Scientist: We have an antibody Fv against a DUF211 domain-containing protein from a Thorarchaeota archaeon, and I want to learn what makes it a better binder. Residues are numbered straight along each chain as shown.
The target sequence: MGNESLPHGIRRIVLDVLKPHSPRLTDLALMLTRDERVNGLNISLKEVDQNTESITIYIEGDDLSYDSIKEILEQAGAVIHSIDQVVAGRRFVEEVKIQPENS
The starting antibody, heavy then light: VH: EVQLQQSGTVLARPGASVKMSCKASGYTSTRSMSHWVKQRPGQGLEWIGTISPWIDYISYNQKFKGKAKLTAVTSASTAYMEVSSLTNEDSAVYYCTRDVSGPSNRFAYWGQGTSVTVSS VL: DVLMTQTPLSLPVSLGDQASISCRSSQSVLFDGIDLFLEWYLQKPGQSPKLLIYKASNRFSGVPDRFSGSGSGTDFTLKISRVEAEDLGVYYCFQNLGSKTFGGGTKLEIK

Here is the predicted structure of the unmutated complex.
Amino acid sequence: MGNESLPHGIRRIVLDVLKPHSPRLTDLALMLTRDERVNGLNISLKEVDQNTESITIYIEGDDLSYDSIKEILEQAGAVIHSIDQVVAGRRFVEEVKIQPENS
Amino acid sequence: EVQLQQSGTVLARPGASVKMSCKASGYTSTRSMSHWVKQRPGQGLEWIGTISPWIDYISYNQKFKGKAKLTAVTSASTAYMEVSSLTNEDSAVYYCTRDVSGPSNRFAYWGQGTSVTVSS
Amino acid sequence: DVLMTQTPLSLPVSLGDQASISCRSSQSVLFDGIDLFLEWYLQKPGQSPKLLIYKASNRFSGVPDRFSGSGSGTDFTLKISRVEAEDLGVYYCFQNLGSKTFGGGTKLEIK
Repeated sequence: MGNESLPHGIRRIVLDVLKPHSPRLTDLALMLTRDERVNGLNISLKEVDQNTESITIYIEGDDLSYDSIKEILEQAGAVIHSIDQVVAGRRFVEEVKIQPENS
Repeated sequence: EVQLQQSGTVLARPGASVKMSCKASGYTSTRSMSHWVKQRPGQGLEWIGTISPWIDYISYNQKFKGKAKLTAVTSASTAYMEVSSLTNEDSAVYYCTRDVSGPSNRFAYWGQGTSVTVSS
Repeated sequence: DVLMTQTPLSLPVSLGDQASISCRSSQSVLFDGIDLFLEWYLQKPGQSPKLLIYKASNRFSGVPDRFSGSGSGTDFTLKISRVEAEDLGVYYCFQNLGSKTFGGGTKLEIK
């Protein structure tokens, strides 16, 4: 690990991902942990179709690299449909409620 | 400039095994993925399998499970394929291919091929 | 596995003609409206295959703009607007989703 000792940079990325049925979710999780900047992750299965699975991947870490995570997913045959959340910096900022009430 | 150099022509007996190599030069990434493709004389292309040692991932075409074995030595930028229990159906040109820039799952760069002939 | 069917098997042309090659998959290779796993390759006589098109319609580096790919779902087309001598050879479509499969090939040759 480099010279940095405090958490910084991108701390959380939440991804909406489409993958083929293989590799399994458990295999994909282990593949993603090969990135040393990943401190933990959670994969939730949302939908299973004939050829594909729709999943949400929650990744937390220290100075996460989107490009490295994307490369792992692409090597596994997966496609990132969207980036649903990014948290960066030393402090986690609470989500702001999406608002019809203020209008 | 990226080049993929494959090992030379093999003449083999039925029942033997052959191990062929594919060395990349002009590129030194430890994150590369290698793919292998078979082409019998006068016939089309057939994907054999894919290896990414970096993430401990190997995927085989079901037809070649137990027939082909993929390995790699990342420090030498070399991928290997072993084909076992050779028969006449294994006589073919075998290509290695990889992508060293951009999306890593494309078959962007190809070796010159290794010709394997299995004779009775 | 996904079966890739190419038509025609042989396509005789005159130089300067437009050429059109079809590829049909037995299952959709479509991710959510995007054809990300369909590729086209050219193998000239005595040479290794070369990548022409990836993600159904993106030309690979150095590929002339007379080559274009299109299609979605199960039906894909490679077009060559003006065939040149260097374009002759066998064209393969390739689906790169999961267990990867090539089409049977289309030989582009002089009439």
Where does it sit?

Colleague: On one face of the target, made of helix residues (M31, R34, S68, E71, I72, E74, Q75, A76), strand residues (L18, K19, V79, H81) and loop residues (P20, S22, P23, D49 to T52, G77). The heavy chain mostly covers the helices, with R31 and M33 from CDR-H1 and S52, W54, I55 and Y57 from CDR-H2. The light chain covers the strands and loops, with F31 and F37 from CDR-L1 and L97 from CDR-L3. All structures here are modelled, and every effect on binding comes from a computed interface score, not from an experiment.

Scientist: The first variant has two substitutions, heavy Y57R in CDR-H2 and light Q27I in CDR-L1. How does it do?

Colleague: It is far less likely to bind, by the model, so the parent stays the starting design. In that parent, heavy Y57 rests against target M31, and light Q27 only just reaches target N51. With both changed, the model settles on no dependable placement, so there are no new contacts to compare. Losing the aromatic ring at heavy 57 may be part of the problem, but the pair can't be separated.

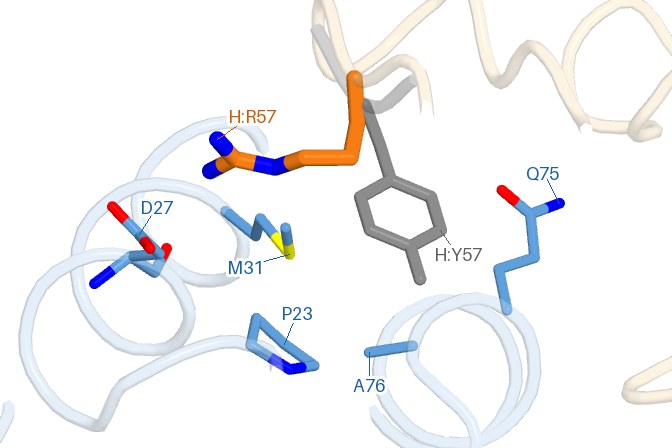
Heavy Y57R laid onto the earlier design's pose, with the old side chain in gray, the new one in orange and target residues P23, D27, M31, Q75 and A76 in blue. The close-ups each come from a single predicted structure, whose polar contacts are dashed; the text follows the consensus of the predictions, so the two can differ.

Scientist: Next is heavy I55V, also in CDR-H2. Does trimming that side chain matter?

Colleague: Hardly at all: the variant scores level with the parent, which is kept. I55 lies against target M31, R34 and I72; V55 keeps M31 and I72. Heavy D56 takes up the contact with target R34, and heavy Y57 gains a hydrogen bond to target S22, while heavy R31 loses its hydrogen bond to target S68. Valine is slightly smaller but just as greasy, which probably explains the small effect.

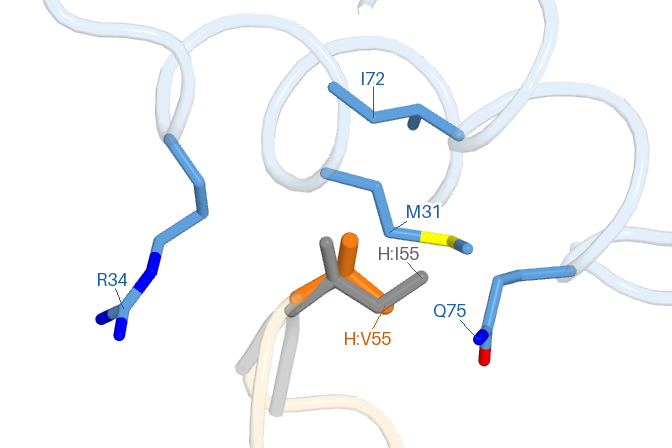
Heavy I55V, with target residues M31, R34, I72 and Q75.

Scientist: Now a pair: heavy S104R in CDR-H3 and light L97M in CDR-L3. Arginine would be near target E71 and E74, wouldn't it?

Colleague: It would, yet the calculation sees no real difference, and the parent is unchanged. S104 makes only faint contact with target E71, E74 and Q75, and R104 holds no lasting contact with the target. So the opposite charges nearby don't turn into a modelled salt bridge. On the light chain, L97 sits against target P20, while M97 leans on target N51 instead. Methionine is also greasy and of similar size, so a mild effect there seems reasonable, though the pair hides any individual gain or loss.

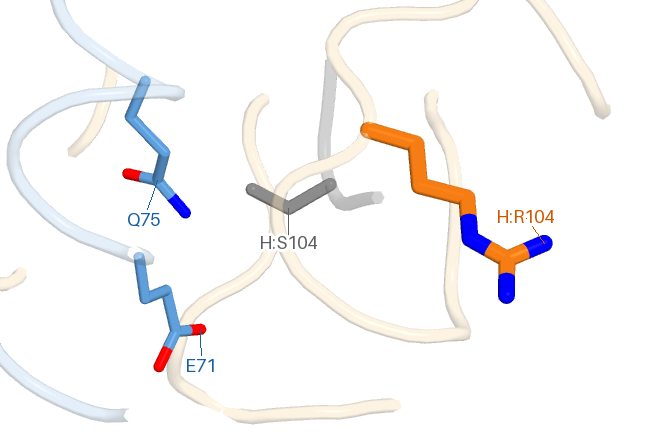
Heavy S104R, with target residues E71 and Q75.

Scientist: Then heavy M33Q in CDR-H1 together with heavy W54Y in CDR-H2. What happens?

Colleague: This variant ranks higher than the parent and replaces it, so Q33 and Y54 are both carried forward. M33 packs against target Q75; Q33 still does, and its side chain adds a hydrogen bond to the Q75 backbone. W54 had touched target E71, I72 and Q75 and made a backbone hydrogen bond to target R34, whereas Y54 keeps only I72. Heavy I55 picks up target Q75 and A76, and heavy S52 drops its hydrogen bond to Q75. With contacts both gained and lost, the list doesn't explain the improvement, nor say which substitution earns it.

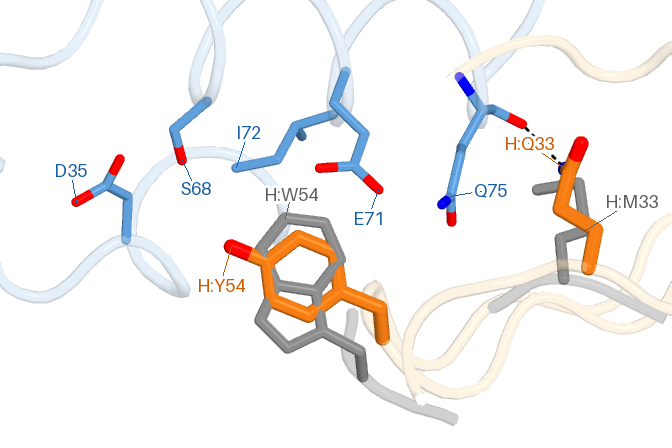
Heavy W54Y and M33Q, with target residues D35, S68, E71, I72 and Q75.

Scientist: Let's stay at that CDR-H2 position: heavy Y54I, on the new parent. Would a purely greasy side chain serve?

Colleague: It is disfavored by the calculation, and Y54 stays. Oddly, the contacts point the other way. Y54 packs on target I72 alone, while I54 reaches E71, I72 and Q75 and makes a backbone hydrogen bond to R34. The contact list therefore doesn't account for the drop. Isoleucine does lack tyrosine's ring and hydroxyl, which may matter beside such a mixed patch, but that is only a guess.

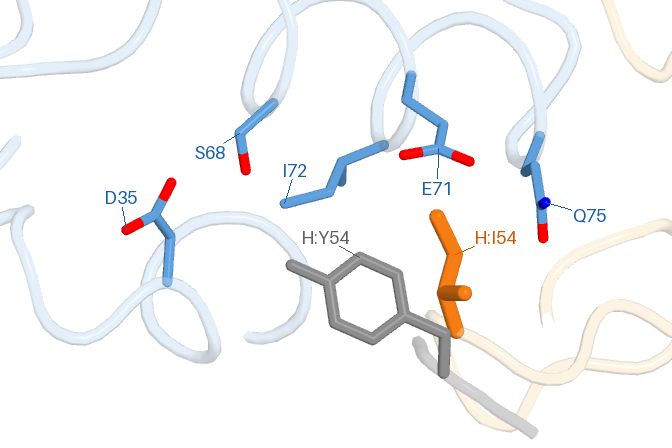
Heavy Y54I, with target residues D35, S68, E71, I72 and Q75.

Scientist: Over to CDR-L1, with light Q27Y alone. What does tyrosine do there?

Colleague: It is predicted to stabilize the complex, so Y27 joins the parent. Q27 makes one hydrogen bond, to target N51. Y27 hydrogen-bonds to target D49 and T52 and also packs over D49, Q50 and N51. A likely reason is that tyrosine offers both a broad ring and a polar hydroxyl, which suits a polar loop.

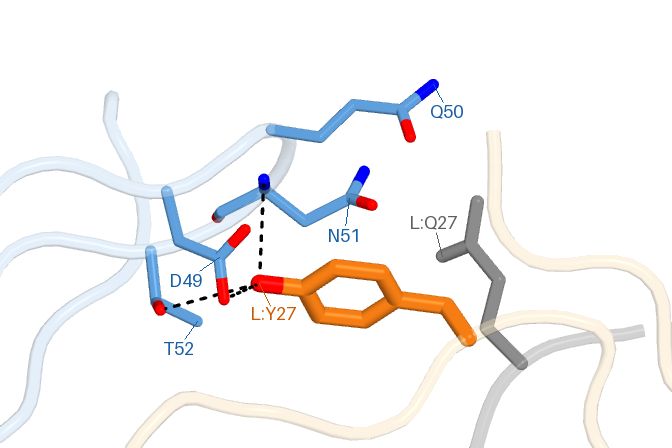
Light Q27Y, with target residues D49, Q50, N51 and T52.

Scientist: What if we take heavy 33 back to methionine, Q33M, and leave everything else?

Colleague: The score barely moves, and the parent keeps Q33. The side-chain hydrogen bond to the target Q75 backbone goes, though M33 still packs on Q75, and heavy S52 regains a hydrogen bond to that same residue. That swap may balance the books. It also hints that W54Y carried most of the earlier gain made by the pair, although W54Y was never tried alone.

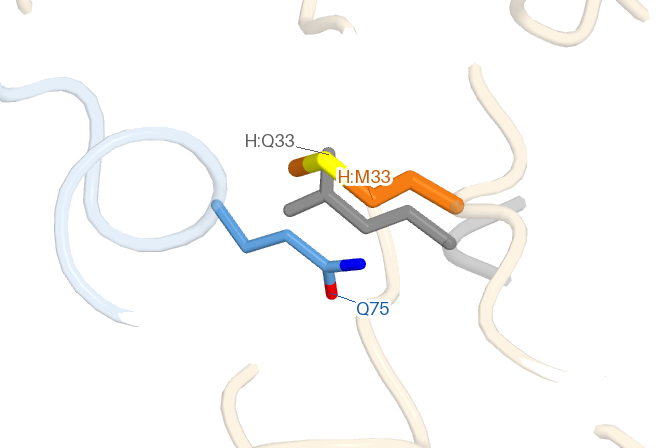
Heavy Q33M, with target residue Q75.

Scientist: Light L30G removes a whole side chain from CDR-L1. Is it missed?

Colleague: Yes, the variant is inferior by the score, and L30 remains. L30 packs on target L18, E47, D49 and S54; G30 has no side chain to replace any of that, and it keeps no lasting contact. The whole pose shifts as well. Light F31 gains target V79 and light I34 gains H81, but light L97 leaves P20, and light D35 comes near target E74, another negative charge. Losing leucine's greasy bulk is the simplest explanation.

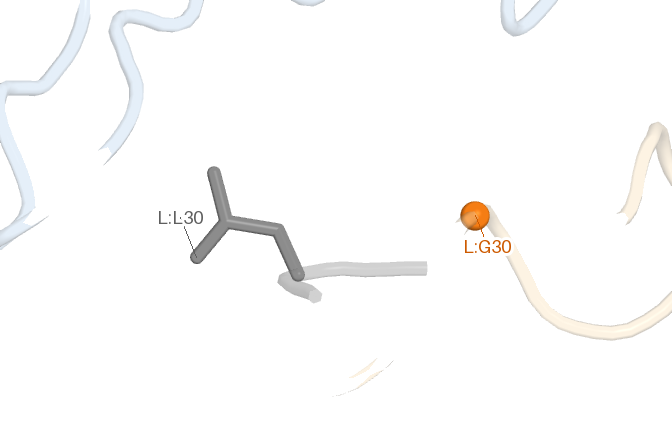
Light L30G, with the old binder laid onto the new pose and no target residue close enough to be drawn.

Scientist: Two in CDR-L1 next: light Y27K and light F31N. Could lysine pair with target D49?

Colleague: Not in this model: the variant ranks lower, and the parent holds. Y27 has its hydrogen bonds to target D49 and T52 and its packing along D49, Q50 and N51, whereas K27 just grazes N51. F31 had only a weak touch on target S54, and N31 has nothing steady. Lysine's charge seems a poor substitute for tyrosine's ring here, but F31N may share the blame.

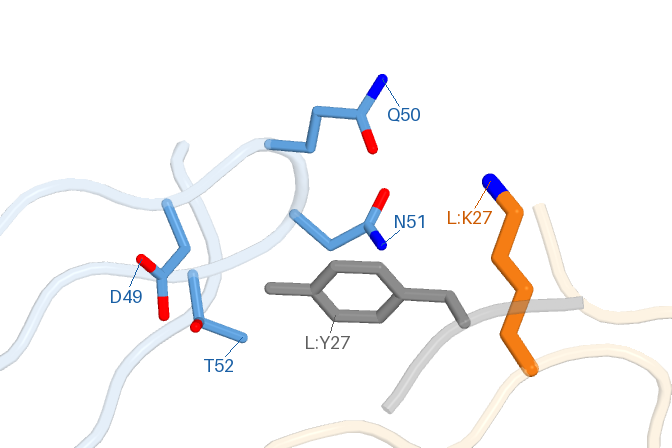
Light Y27K, with target residues D49, Q50, N51 and T52.

Scientist: Back to heavy 57, now alone, as Y57V. How does valine fare?

Colleague: It is predicted to destabilize the complex severely, so Y57 stays. In the parent, Y57 packs on target P23 and M31. With V57 the model again finds no pose it can trust. Valine is greasy but small and has no ring, so the likely loss is tyrosine's aromatic reach. That fits the earlier arginine variant too, though there light 27 had also changed.

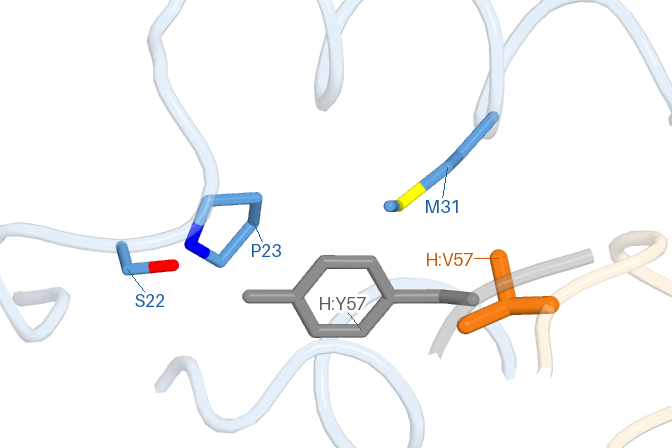
Heavy Y57V, with target residues S22, P23 and M31.

Scientist: Light L97E puts an acid in CDR-L3, with target K19 not far away. Does that help?

Colleague: No, it is far inferior by the score, and L97 is retained. L97 packs on target P20 and T52, and the model gives E97 no reliable placement, so no salt bridge with K19 can be claimed. Swapping a greasy side chain for a charged one against proline is the probable fault.

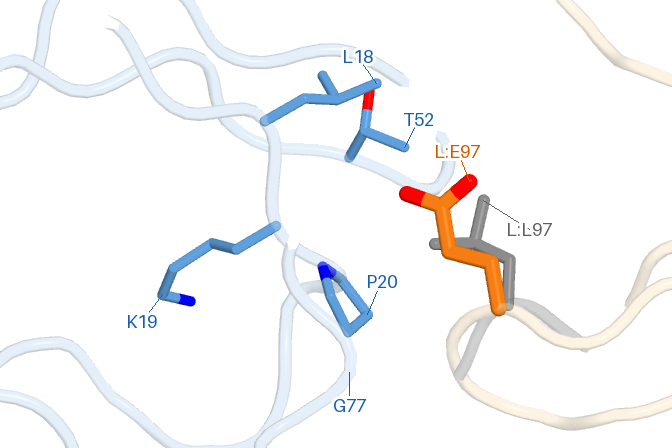
Light L97E laid onto the earlier design's pose, with target residues L18, K19, P20, T52 and G77.

Scientist: Then light F37W in CDR-L1 with light G98D in CDR-L3?

Colleague: That pair is less likely to bind, by the model, and isn't kept. W37 packs on target V79 just as F37 does. G98 hardly meets target P20, while D98 packs on it, and the neighboring light L97 loses its own hold there. Trading leucine for a charged side chain at P20 may be the cost, but the tryptophan can't be cleared.

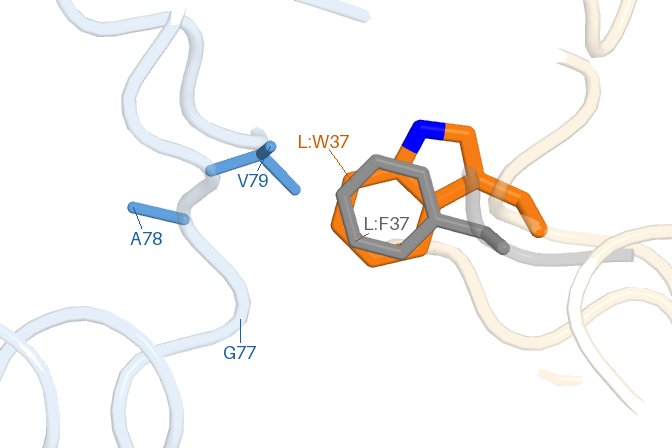
Light F37W, with target residues G77, A78 and V79.

Scientist: Another CDR-L1 pair: light Y27Q and light F31Y. Does the second tyrosine make up for losing the first?

Colleague: Apparently not; the pair is disfavored by the calculation, and the parent stands. Q27 has no lasting contact, so Y27's hydrogen bonds and packing along the D49 to T52 loop are gone. Y31 does better than F31 on paper, packing on target L18 and H81, but light L97 comes away from P20. Since Q27Y alone had helped, losing Y27 is the likelier cause. F31Y itself stays unjudged.

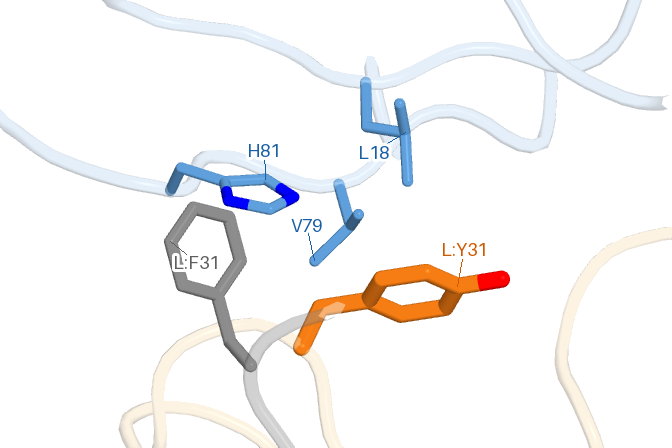
Light F31Y, with the old binder laid onto the new pose and target residues L18, V79 and H81.

Scientist: Heavy S104T is a small change in CDR-H3. Any effect?

Colleague: Nothing notable: it comes out even with the parent, which keeps S104. S104 is only loosely near target E74, and T104 packs on E71. Both side chains are small and polar, so a modest contact at the edge probably counts for little.

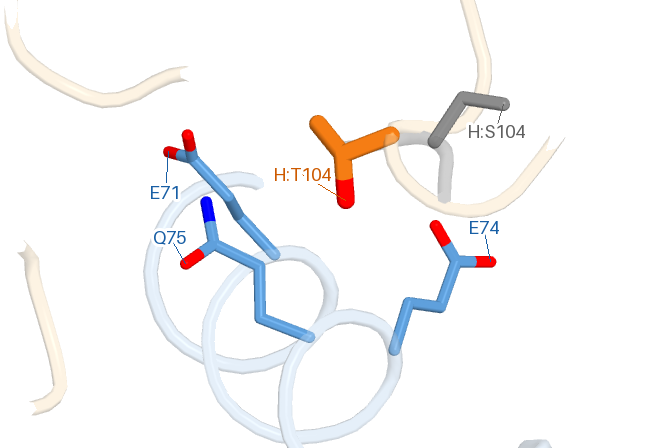
Heavy S104T, with target residues E71, E74 and Q75.

Scientist: And light L97F, a ring in place of leucine in CDR-L3?

Colleague: It is superior by the score, so F97 enters the parent. L97 packs on target P20 and T52; F97 keeps both and adds K19. The larger, aromatic side chain probably covers proline and its neighbors better while staying greasy.

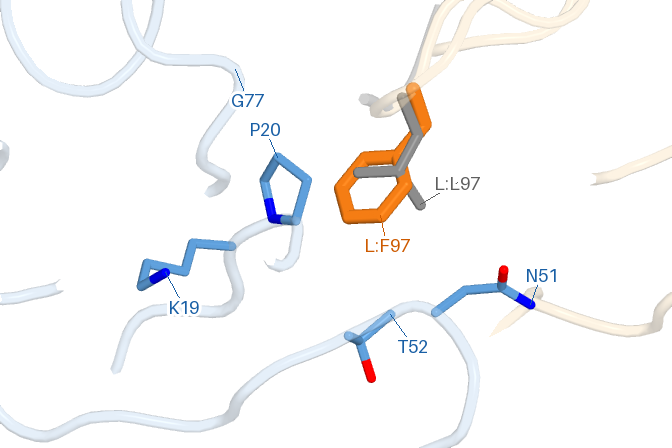
Light L97F, with target residues K19, P20, N51, T52 and G77.

Scientist: Where does that leave the design?

Colleague: That last variant is the best overall, and the model ranks it far above the start. It carries heavy M33Q and W54Y and light Q27Y and L97F.
The final antibody, heavy then light: VH: EVQLQQSGTVLARPGASVKMSCKASGYTSTRSQSHWVKQRPGQGLEWIGTISPYIDYISYNQKFKGKAKLTAVTSASTAYMEVSSLTNEDSAVYYCTRDVSGPSNRFAYWGQGTSVTVSS VL: DVLMTQTPLSLPVSLGDQASISCRSSYSVLFDGIDLFLEWYLQKPGQSPKLLIYKASNRFSGVPDRFSGSGSGTDFTLKISRVEAEDLGVYYCFQNFGSKTFGGGTKLEIK

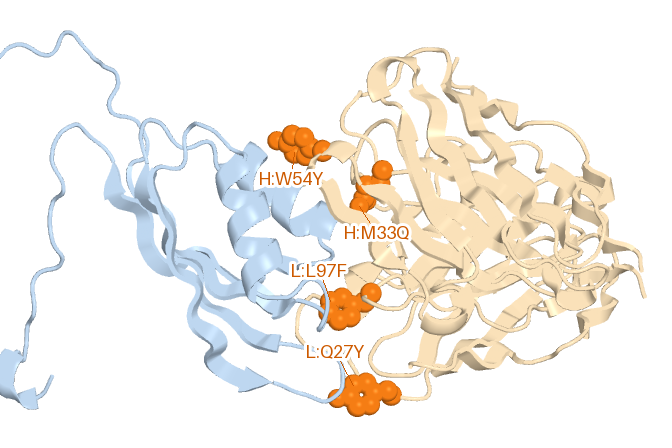
The whole final complex, with the target in pale blue, the binder in pale orange and the side chains that differ from the start as orange spheres.

Scientist: So what does this target want from a binder?

Colleague: On the heavy chain, the predictions favor tyrosine at 57 most strongly, to cover target P23 and M31; valine fails there, and so does arginine, though in a pair. They also favor tyrosine at 54, near target I72, E71 and Q75. It beats isoleucine directly, while its edge over tryptophan rests on a pair. Position 55 wants a greasy side chain, isoleucine or valine, and 33 accepts glutamine or methionine against Q75. R31, never varied, makes a modelled salt bridge with target E71 in the final design, so it seems sensible to keep.

Scientist: And the light chain?

Colleague: Position 97 wants something greasy against target P20, preferably phenylalanine, and not an acid. Position 27 favors tyrosine over glutamine by the polar loop around N51; lysine and isoleucine appear only in losing pairs. Leucine at 30 is preferred to glycine. F31, F37 and G98 are best left alone for now, because their changes were only tested in company.

Scientist: What should a designer avoid?

Colleague: By these predictions, stripping rings or greasy bulk from the central contacts, and expecting a nearby opposite charge to form a salt bridge by itself. Heavy 104 is a poor place to look for gains, since nothing tried there shifts the score. And a longer contact list doesn't guarantee a better rank, as heavy Y54I shows.